Single changes in a nanobody against a phage transglycosylase

The target is a transglycosylase SLT domain-containing protein from an uncultured Caudovirales phage.

Target sequence: MTALLLASALALADPVPEAWLDAVAQIESSSQPAARGDRGAARGEFQFHKEAWADCSKIRRQAKLPIYPYSCATDRAKAREYARTWLTWIQAELSARIGRKALAHETWLAFNLGMSGFARIGYQACLAEEPRYVKAMKMYVIIYAPKDPRK

Starting nanobody, numbered sequentially along the chain: QVQLVESGGGSVQAGGSLRLSCAASGKLSGLYAMGWFRQAPGKEREGVAALRLSDGSTYYADSVKGRFTVSLDNAKNTVYLQMNSLKPEDTALYYCAAGGLGSGSFRSGDFARYWGQGTQVTVSA

In silico complex, binder last:
Amino acid sequence: MTALLLASALALADPVPEAWLDAVAQIESSSQPAARGDRGAARGEFQFHKEAWADCSKIRRQAKLPIYPYSCATDRAKAREYARTWLTWIQAELSARIGRKALAHETWLAFNLGMSGFARIGYQACLAEEPRYVKAMKMYVIIYAPKDPRK
Amino acid sequence: QVQLVESGGGSVQAGGSLRLSCAASGKLSGLYAMGWFRQAPGKEREGVAALRLSDGSTYYADSVKGRFTVSLDNAKNTVYLQMNSLKPEDTALYYCAAGGLGSGSFRSGDFARYWGQGTQVTVSA
């Protein structure tokens, strides 16, 4: 994807709701800014991998937003800025691929599996393997389900 | 692989009752919930009722609360939908589905991994 296409997609996209960032942080790290996962290859509240952080930096540079080194993935404020940019870009790209506005759990699956990984399961949450299947359901419930009086 | 087989559909007059059955077979480990969706002509498929397998918790769409009851026979791995006080607007193709966890996630078909073939329910005025 060219740098121009990346910046253009972001400029046209509505930002993802802040509630989505909160939910992703909870699902990825239990909202822990120092978290390390994927055998140390993922960092911070949002569990960015270095490549995803670099791709987000390309988008942010083209949009004339501040860019930070990957070491900042454990900085709560800077990681949240990156997650806002990255999830917004992912939602726009995923929406174009599926021909409708992508939902929160679908956007998270594309974030976590990567766009190619989600494409391999046909963009279908029900085909995700554990633990992603359960985590995607949690994302759906957090964002979309009203409180159930039985709980 | 799980197979779901519905039965019990048919035609009744308004105010009548029907009981749907959904027998599950195959590899049942890892199922989280079973339940019922319906789709009327020209409408989107909607969640009707669901039962969480871990604790027996139930969920009902507002349109069916008080009239429909979902239940489970663990020994037969069969979920039932008892439909009472049926109305013409309950006319639809009813599907058994399995997967999903929590009341909200089962309302959406996005997490249903397995689906039955559907059984028609027709309620005449």
């Amino acid at each position: 994807m060219t740098a121009l296409l990346l910046a253009s997609a972001l400029a046209l996209a509505d930002p993802v709701p802040e509630a989505w960032l909160d939910a992703v942080a909870q699902i990825e790290s239990s909202s822990q800014p120092a978290a390390r996962g994927d055998r140390g290859a993922a960092r911070g509240e949002f569990q960015f991998h270095k490549e995803a952080w670099a791709d987000c930096s390309k988008i942010r540079r083209q949009a004339k937003l501040p860019i930070y080194p990957y070491s900042c993935a454990t900085d709560r404020a800077k990681a949240r800025e990156y997650a806002r940019t990255w999830l917004t870009w992912i939602q726009a790209e995923l929406s174009a691929r599926i021909g409708r506005k992508a939902l929160a759990h679908e956007t998270w699956l594309a974030f976590n599996l990567g766009m190619s990984g989600f494409a391999r399961i046909g963009y279908q949450a029900c085909l995700a393997e554990e633990p992603r299947y359960v985590k995607a359901m949690k994302m759906y419930v957090i964002i979309y389900a009203p409180k159930d009086p039985r709980k | 692989q799980v197979q779901l087989v519905e039965s019990g559909g048919g035609s009744v007059q308004a105010g009548g009752s029907l009981r749907l059955s959904c027998a599950a077979s195959g590899k049942l480990s890892g199922l989280y919930a079973m339940g019922w969706f319906r789709q009327a002509p020209g409408k989107e498929r909607e969640g009707v009722a669901a039962l969480r397998l871990s604790d027996g918790s139930t969920y009902y769409a507002d349109s069916v609360k008080g009239r429909f009851t979902v239940s489970l026979d663990n020994a037969k791995n069969t979920v039932y939908l008892q439909m009472n006080s049926l109305k013409p607007e309950d006319t639809a193709l009813y599907y058994c589905a399995a997967g999903g966890l929590g009341s909200g996630s089962f309302r959406s078909g996005d997490f249903a991994r397995y689906w039955g073939q559907g059984t028609q329910v027709t309620v005449s005025a």

Nothing here is measured in a laboratory: all structures and all effects on binding are computed predictions.

What does R113K do to the starting design? The binder's Arg113, in CDR3, hydrogen-bonds to the backbone of the target's Cys126 and Ala128 and rests against Cys126 and Tyr133. The result is a large predicted loss, with no reliable placement of the binder. Lysine keeps the charge but lacks arginine's broad, hydrogen-bonding guanidinium group, on which the starting design may depend.

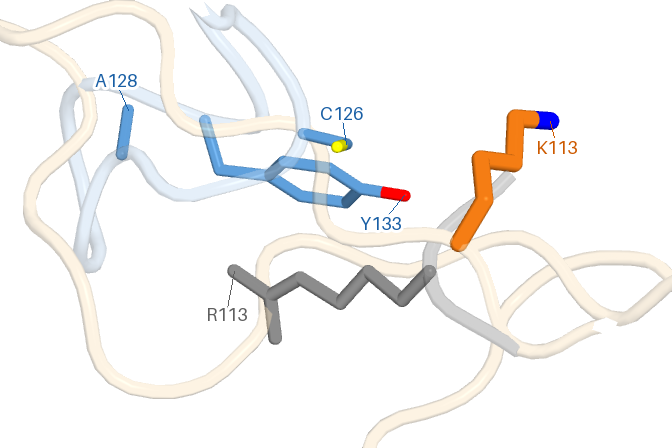
R113K is overlaid on the earlier pose near target Cys126, Ala128 and Tyr133, with the old side chain gray, the new one orange and target residues blue. Each close-up shows one of several predicted models, with close polar atoms joined by dashes; the discussion ignores those that don't recur across predictions.

How does F111W fare? Phe111, also in CDR3, nestles among the target's His105, Ala125, Tyr133, Ala136, Met137 and Tyr140, and has a backbone hydrogen bond to Tyr133. The variant ranks far worse, and its position on the target is uncertain. Tryptophan is aromatic too, but probably too bulky for this pocket.

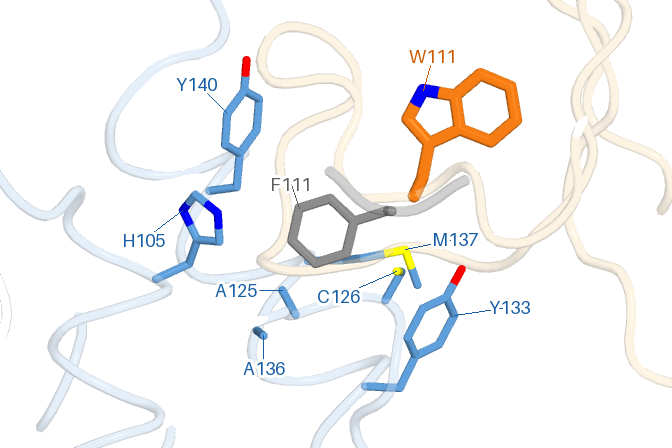
F111W is overlaid on the earlier pose among target His105, Tyr133, Met137 and Tyr140.

What about F111Q, which puts an amide in place of the ring in that pocket? It is expected to reduce affinity sharply, and no dependable binding arrangement emerges. Glutamine likely offers too little nonpolar surface for these largely hydrophobic surroundings.

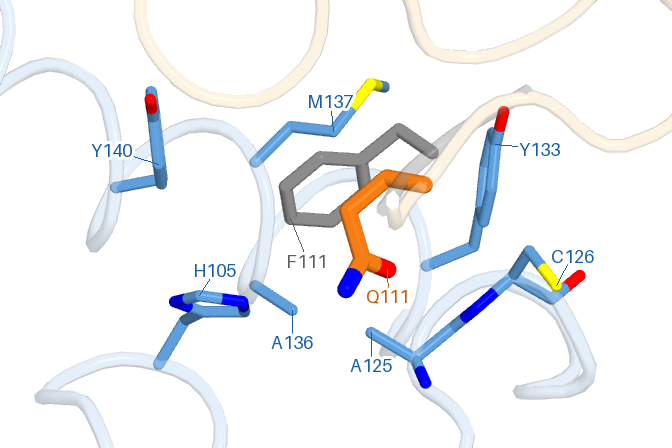
F111Q is overlaid on the earlier pose beside target Ala125, Tyr133, Met137 and Tyr140.

What follows from A33S, in CDR1, where the binder's alanine makes no lasting contact with the target? The modelled interface improves, and this variant becomes the running best. Ser33 has no stable contact either, so contacts do not explain the gain. Its hydroxyl might help organize the binder's own loops.

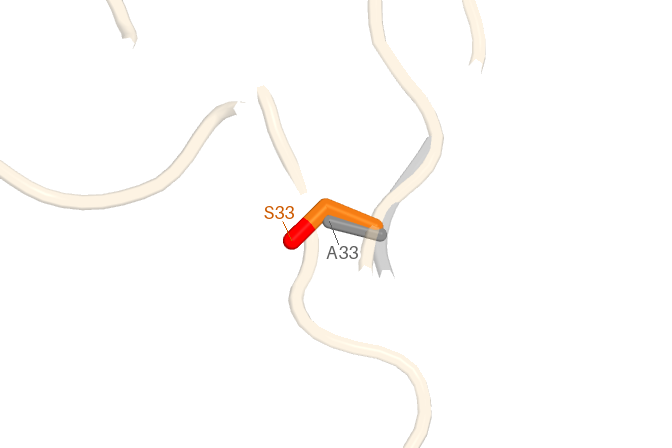
A33S is shown with no target residue close enough to draw.

How does F111E compare, replacing the ring that lies between the target's His105, Tyr133 and Tyr140 with an acid? The predicted loss is large, and the binder cannot be placed with confidence. Glutamate gives up the aromatic packing and would probably pay heavily for burying its charge.

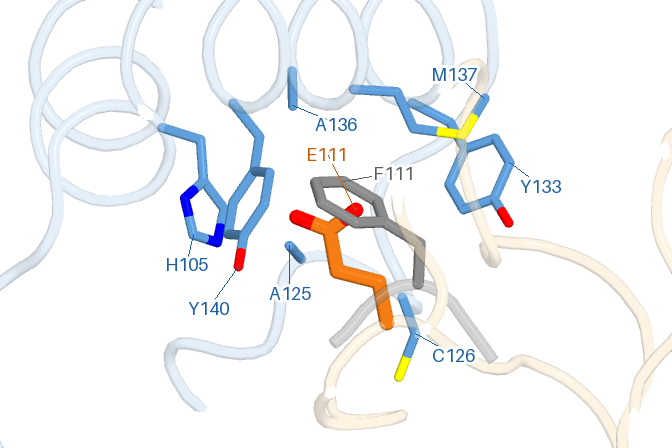
F111E is overlaid on the earlier pose among target His105, Tyr133, Met137 and Tyr140.

What happens with S105T, at a CDR3 serine that leans on the target's Tyr140? It brings a predicted gain and joins A33S in the running best. Thr105 still lies against Tyr140. Elsewhere, the binder's Asp110 gains a salt bridge to the target's Arg150, while backbone hydrogen bonds from binder Thr58 to Arg150 and from binder Gly104 to Tyr140 disappear. The added methyl may improve packing or steady the loop, though these shifts leave the cause uncertain.

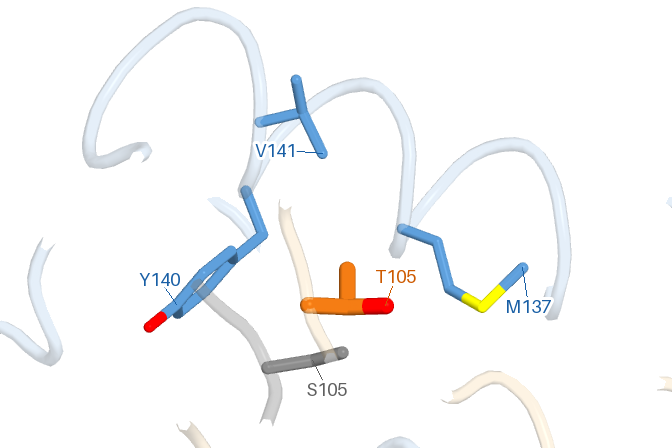
S105T is shown beside target Met137, Tyr140 and Val141.

What is the effect of S108G, which removes another CDR3 side chain resting on the target's Tyr140? The modelled interface deteriorates severely, leaving no trustworthy pose. Glycine has no side chain to offer the ring and may also make the loop too flexible.

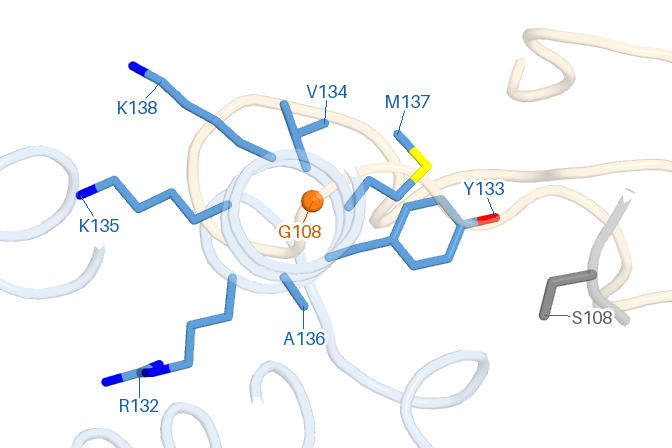
S108G is overlaid on the earlier pose, with target Tyr133, Ala136 and Met137 among the residues drawn.

Where does T105E leave the design, given that the binder's Thr105 sits against the target's Tyr140? It ranks worse than the running best. Glu105 only grazes Tyr140, suggesting that a long, charged side chain fits beside this ring less well than a compact, neutral one.

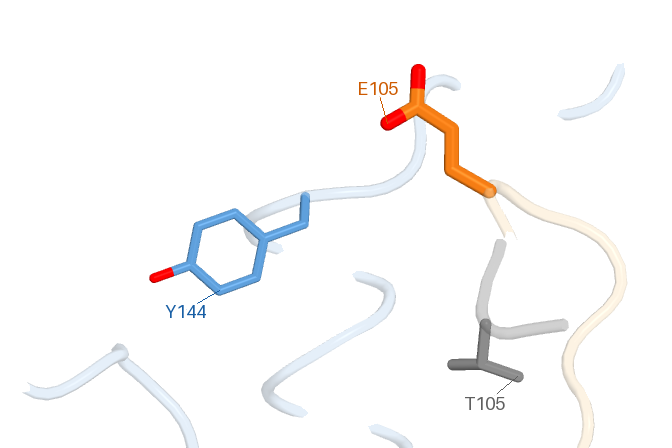
T105E is shown near target Tyr144, with the old binder overlaid on the new pose.

What does R113K do with Ser33 and Thr105 in place? The binder's arginine still hydrogen-bonds to the target backbone at Cys126 and Ala128 and contacts Cys126 and Tyr133. The ranking is essentially unchanged, and the running best keeps arginine. Lys113 retains only the packing on Tyr133. The contrast with the first trial suggests that the improved design can better absorb the loss of those hydrogen bonds.

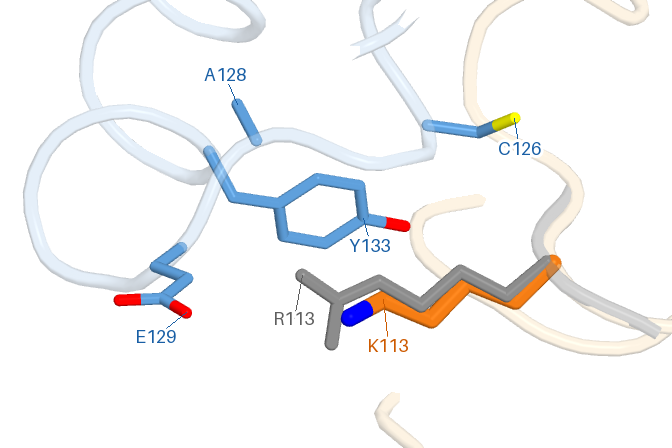
R113K is shown near target Cys126, Ala128, Glu129 and Tyr133.

How does G100T turn out, at a CDR3 glycine whose backbone hydrogen-bonds to the target's Tyr133? A large predicted loss follows, with no convincing placement on the target. A branched side chain may crowd this close approach or disfavor a backbone shape that glycine allows.

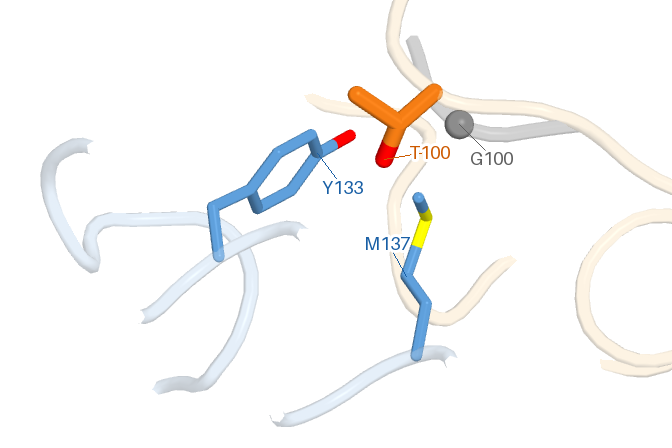
G100T is overlaid on the earlier pose beside target Tyr133 and Met137.

What comes of A112V, where a CDR3 alanine just brushes the target's Cys126? The change is expected to enhance affinity and is carried forward with A33S/S105T. Val112 makes equally marginal contact, so the gain has no clear source at the interface. Valine might brace the loop between the binder's Phe111 and Arg113.

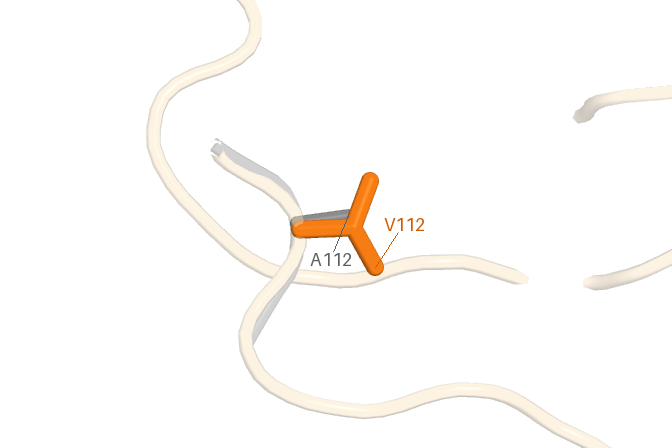
A112V is shown with no target residue near enough to appear.

What does R113T do, shortening the side chain that reaches the target's Tyr133 and the backbone of Cys126 and Ala128? This variant ranks far worse and yields no reliable pose. Threonine is uncharged and probably too short to preserve even the Tyr133 packing that lysine manages.

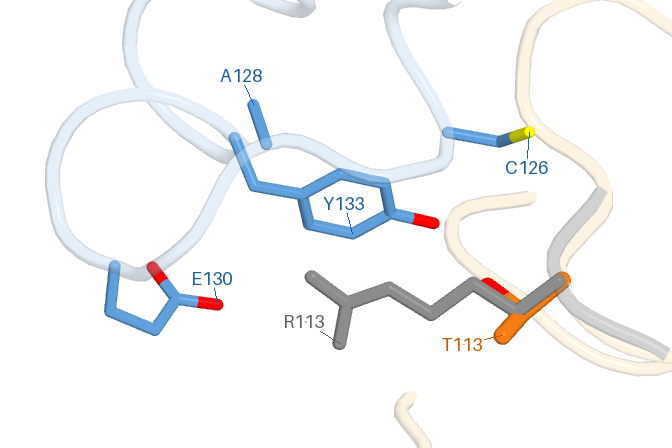
R113T is overlaid on the earlier pose near target Cys126, Ala128, Glu130 and Tyr133.

And R113N, which offers an amide in place of arginine's contacts with target Cys126, Ala128 and Tyr133? The predicted loss is again large, and the binder's placement is unresolved. Asparagine can donate hydrogen bonds, but this position appears to need length, positive charge or both.

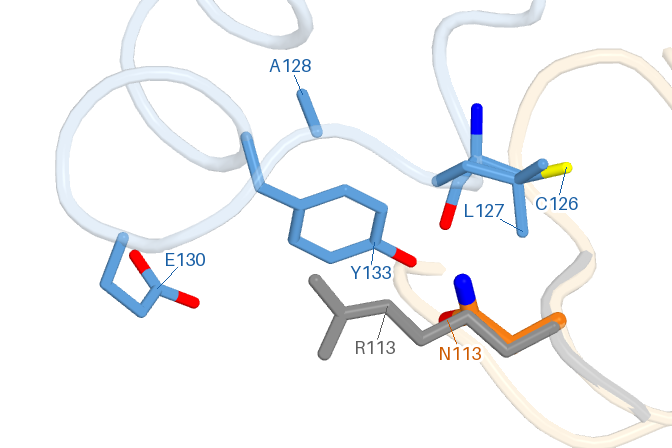
R113N is overlaid on the earlier pose near target Cys126, Leu127, Ala128 and Tyr133.

How does S108G fare now that Val112 is present, with the binder's Ser108 still against the target's Tyr140? It is expected to reduce affinity, though less drastically than before. The binder holds a pose, but Gly108 scarcely reaches Tyr140. Both trials suggest that this small side chain provides useful support.

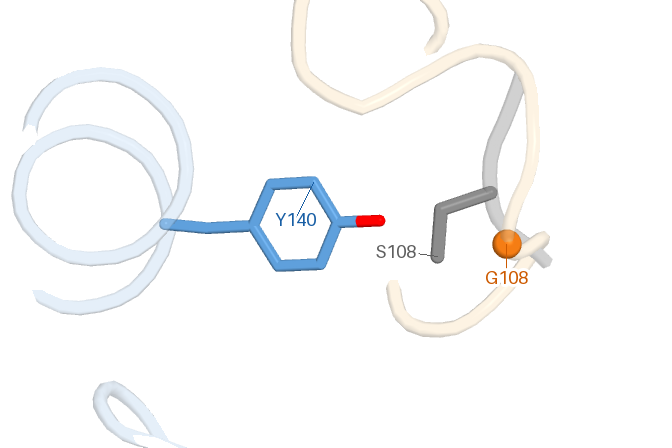
S108G is shown beside target Tyr140.

What about F111L, which swaps the ring packed against target His105, Ala125, Tyr133, Ala136, Met137 and Tyr140 for a smaller hydrophobic group? The modelled interface deteriorates greatly, and the binder shifts. Leu111 keeps the backbone hydrogen bond but no longer packs against Tyr133 or Ala136. The binder's Tyr32 loses its hydrogen bond to target Glu130 and its packing on Tyr133, and gains contact with Val141. Binder Ser108 leaves Tyr140, while Thr105 gains hydrogen bonds to it. Hydrophobicity alone seems insufficient, and the pocket likely needs phenylalanine's size and flat shape.

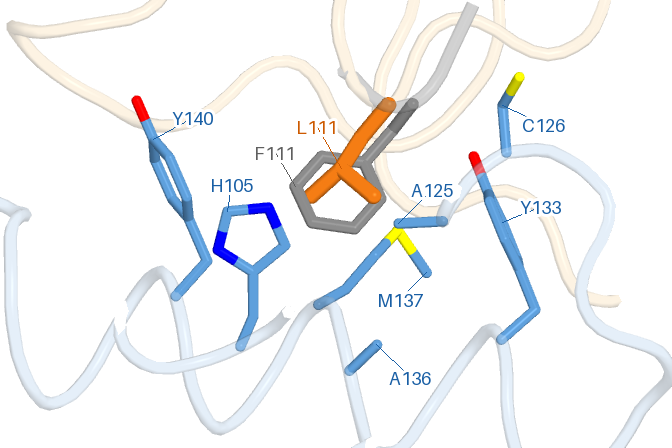
F111L is shown among target His105, Ala125, Tyr133, Ala136, Met137 and Tyr140.

What results from S103E, at a CDR3 serine with no persistent target contact? The variant ranks about level with the running best and is not kept. Glu103 finds no regular partner either, so its charge probably stays in solvent.

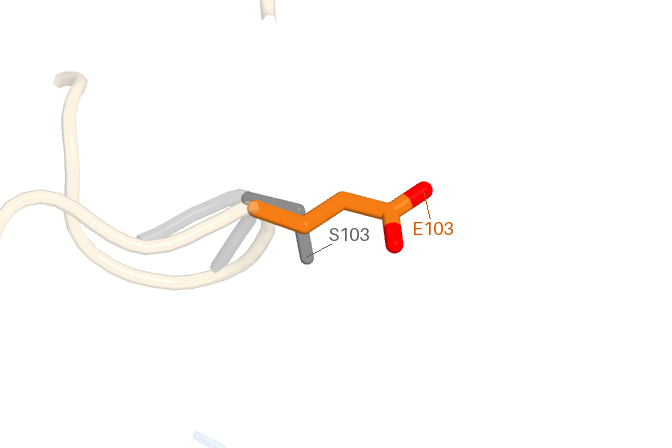
S103E is shown with no target residue within drawing range.

What does G104P do, at a CDR3 glycine that lightly touches the target's Tyr140, Val141 and Ala145? The outcome is a predicted loss, so glycine stays. Pro104 packs against all of these residues and Tyr144 as well, so the added contact does not account for the result. Proline's rigid ring may force an unfavorable loop shape.

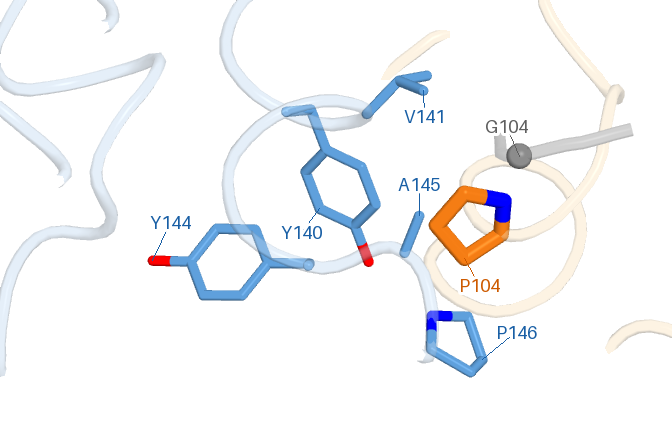
G104P is shown beside target Tyr140, Val141, Tyr144 and Ala145.

The best design overall carries A33S/S105T/A112V. It ranks far better than the start, and its interface is predicted with confidence.

Final sequence: QVQLVESGGGSVQAGGSLRLSCAASGKLSGLYSMGWFRQAPGKEREGVAALRLSDGSTYYADSVKGRFTVSLDNAKNTVYLQMNSLKPEDTALYYCAAGGLGSGTFRSGDFVRYWGQGTQVTVSA

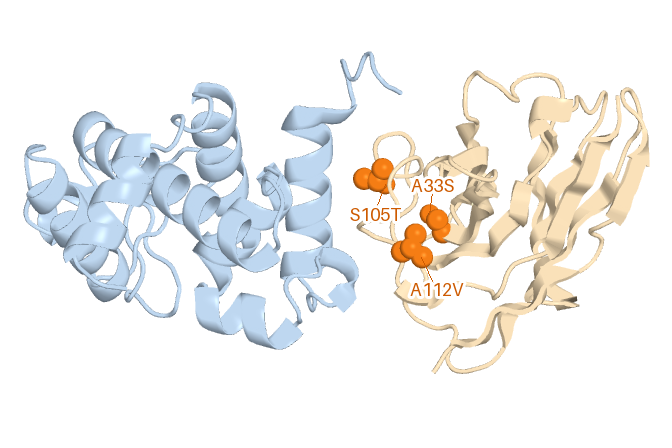
The whole final complex is shown with the target pale blue, the binder pale orange and the side chains that differ from the start as orange spheres.

The predictions favor a binder whose CDR3 covers the target helix bearing Tyr133, Met137 and Tyr140. At its center is the binder's Phe111, in a pocket completed by target His105, Ala125 and Ala136, where larger, aliphatic, polar and acidic replacements all rank far worse. Binder position 113 favors a long, positive side chain against target Tyr133. Arginine also reaches the backbone of Cys126 and Ala128, while lysine is tolerated only in an already improved design.

Around that center, the predictions favor glycine at binder positions 100 and 104, and small hydroxyl-bearing side chains against target Tyr140: Ser108, and Thr105, which also meets Met137 in the final model. The binder's Tyr32 contacts target Glu130, Tyr133 and Val134, and its Asp110 hydrogen-bonds to target His105 and Cys126 despite lying near the like-charged Glu106, but neither binder residue is varied here. Ser33 and Val112 bring predicted gains with little or no target contact. Besides replacing Phe111, the changes to avoid are short neutral residues at 113, threonine at 100, proline at 104, glutamate at 105 and glycine at 108.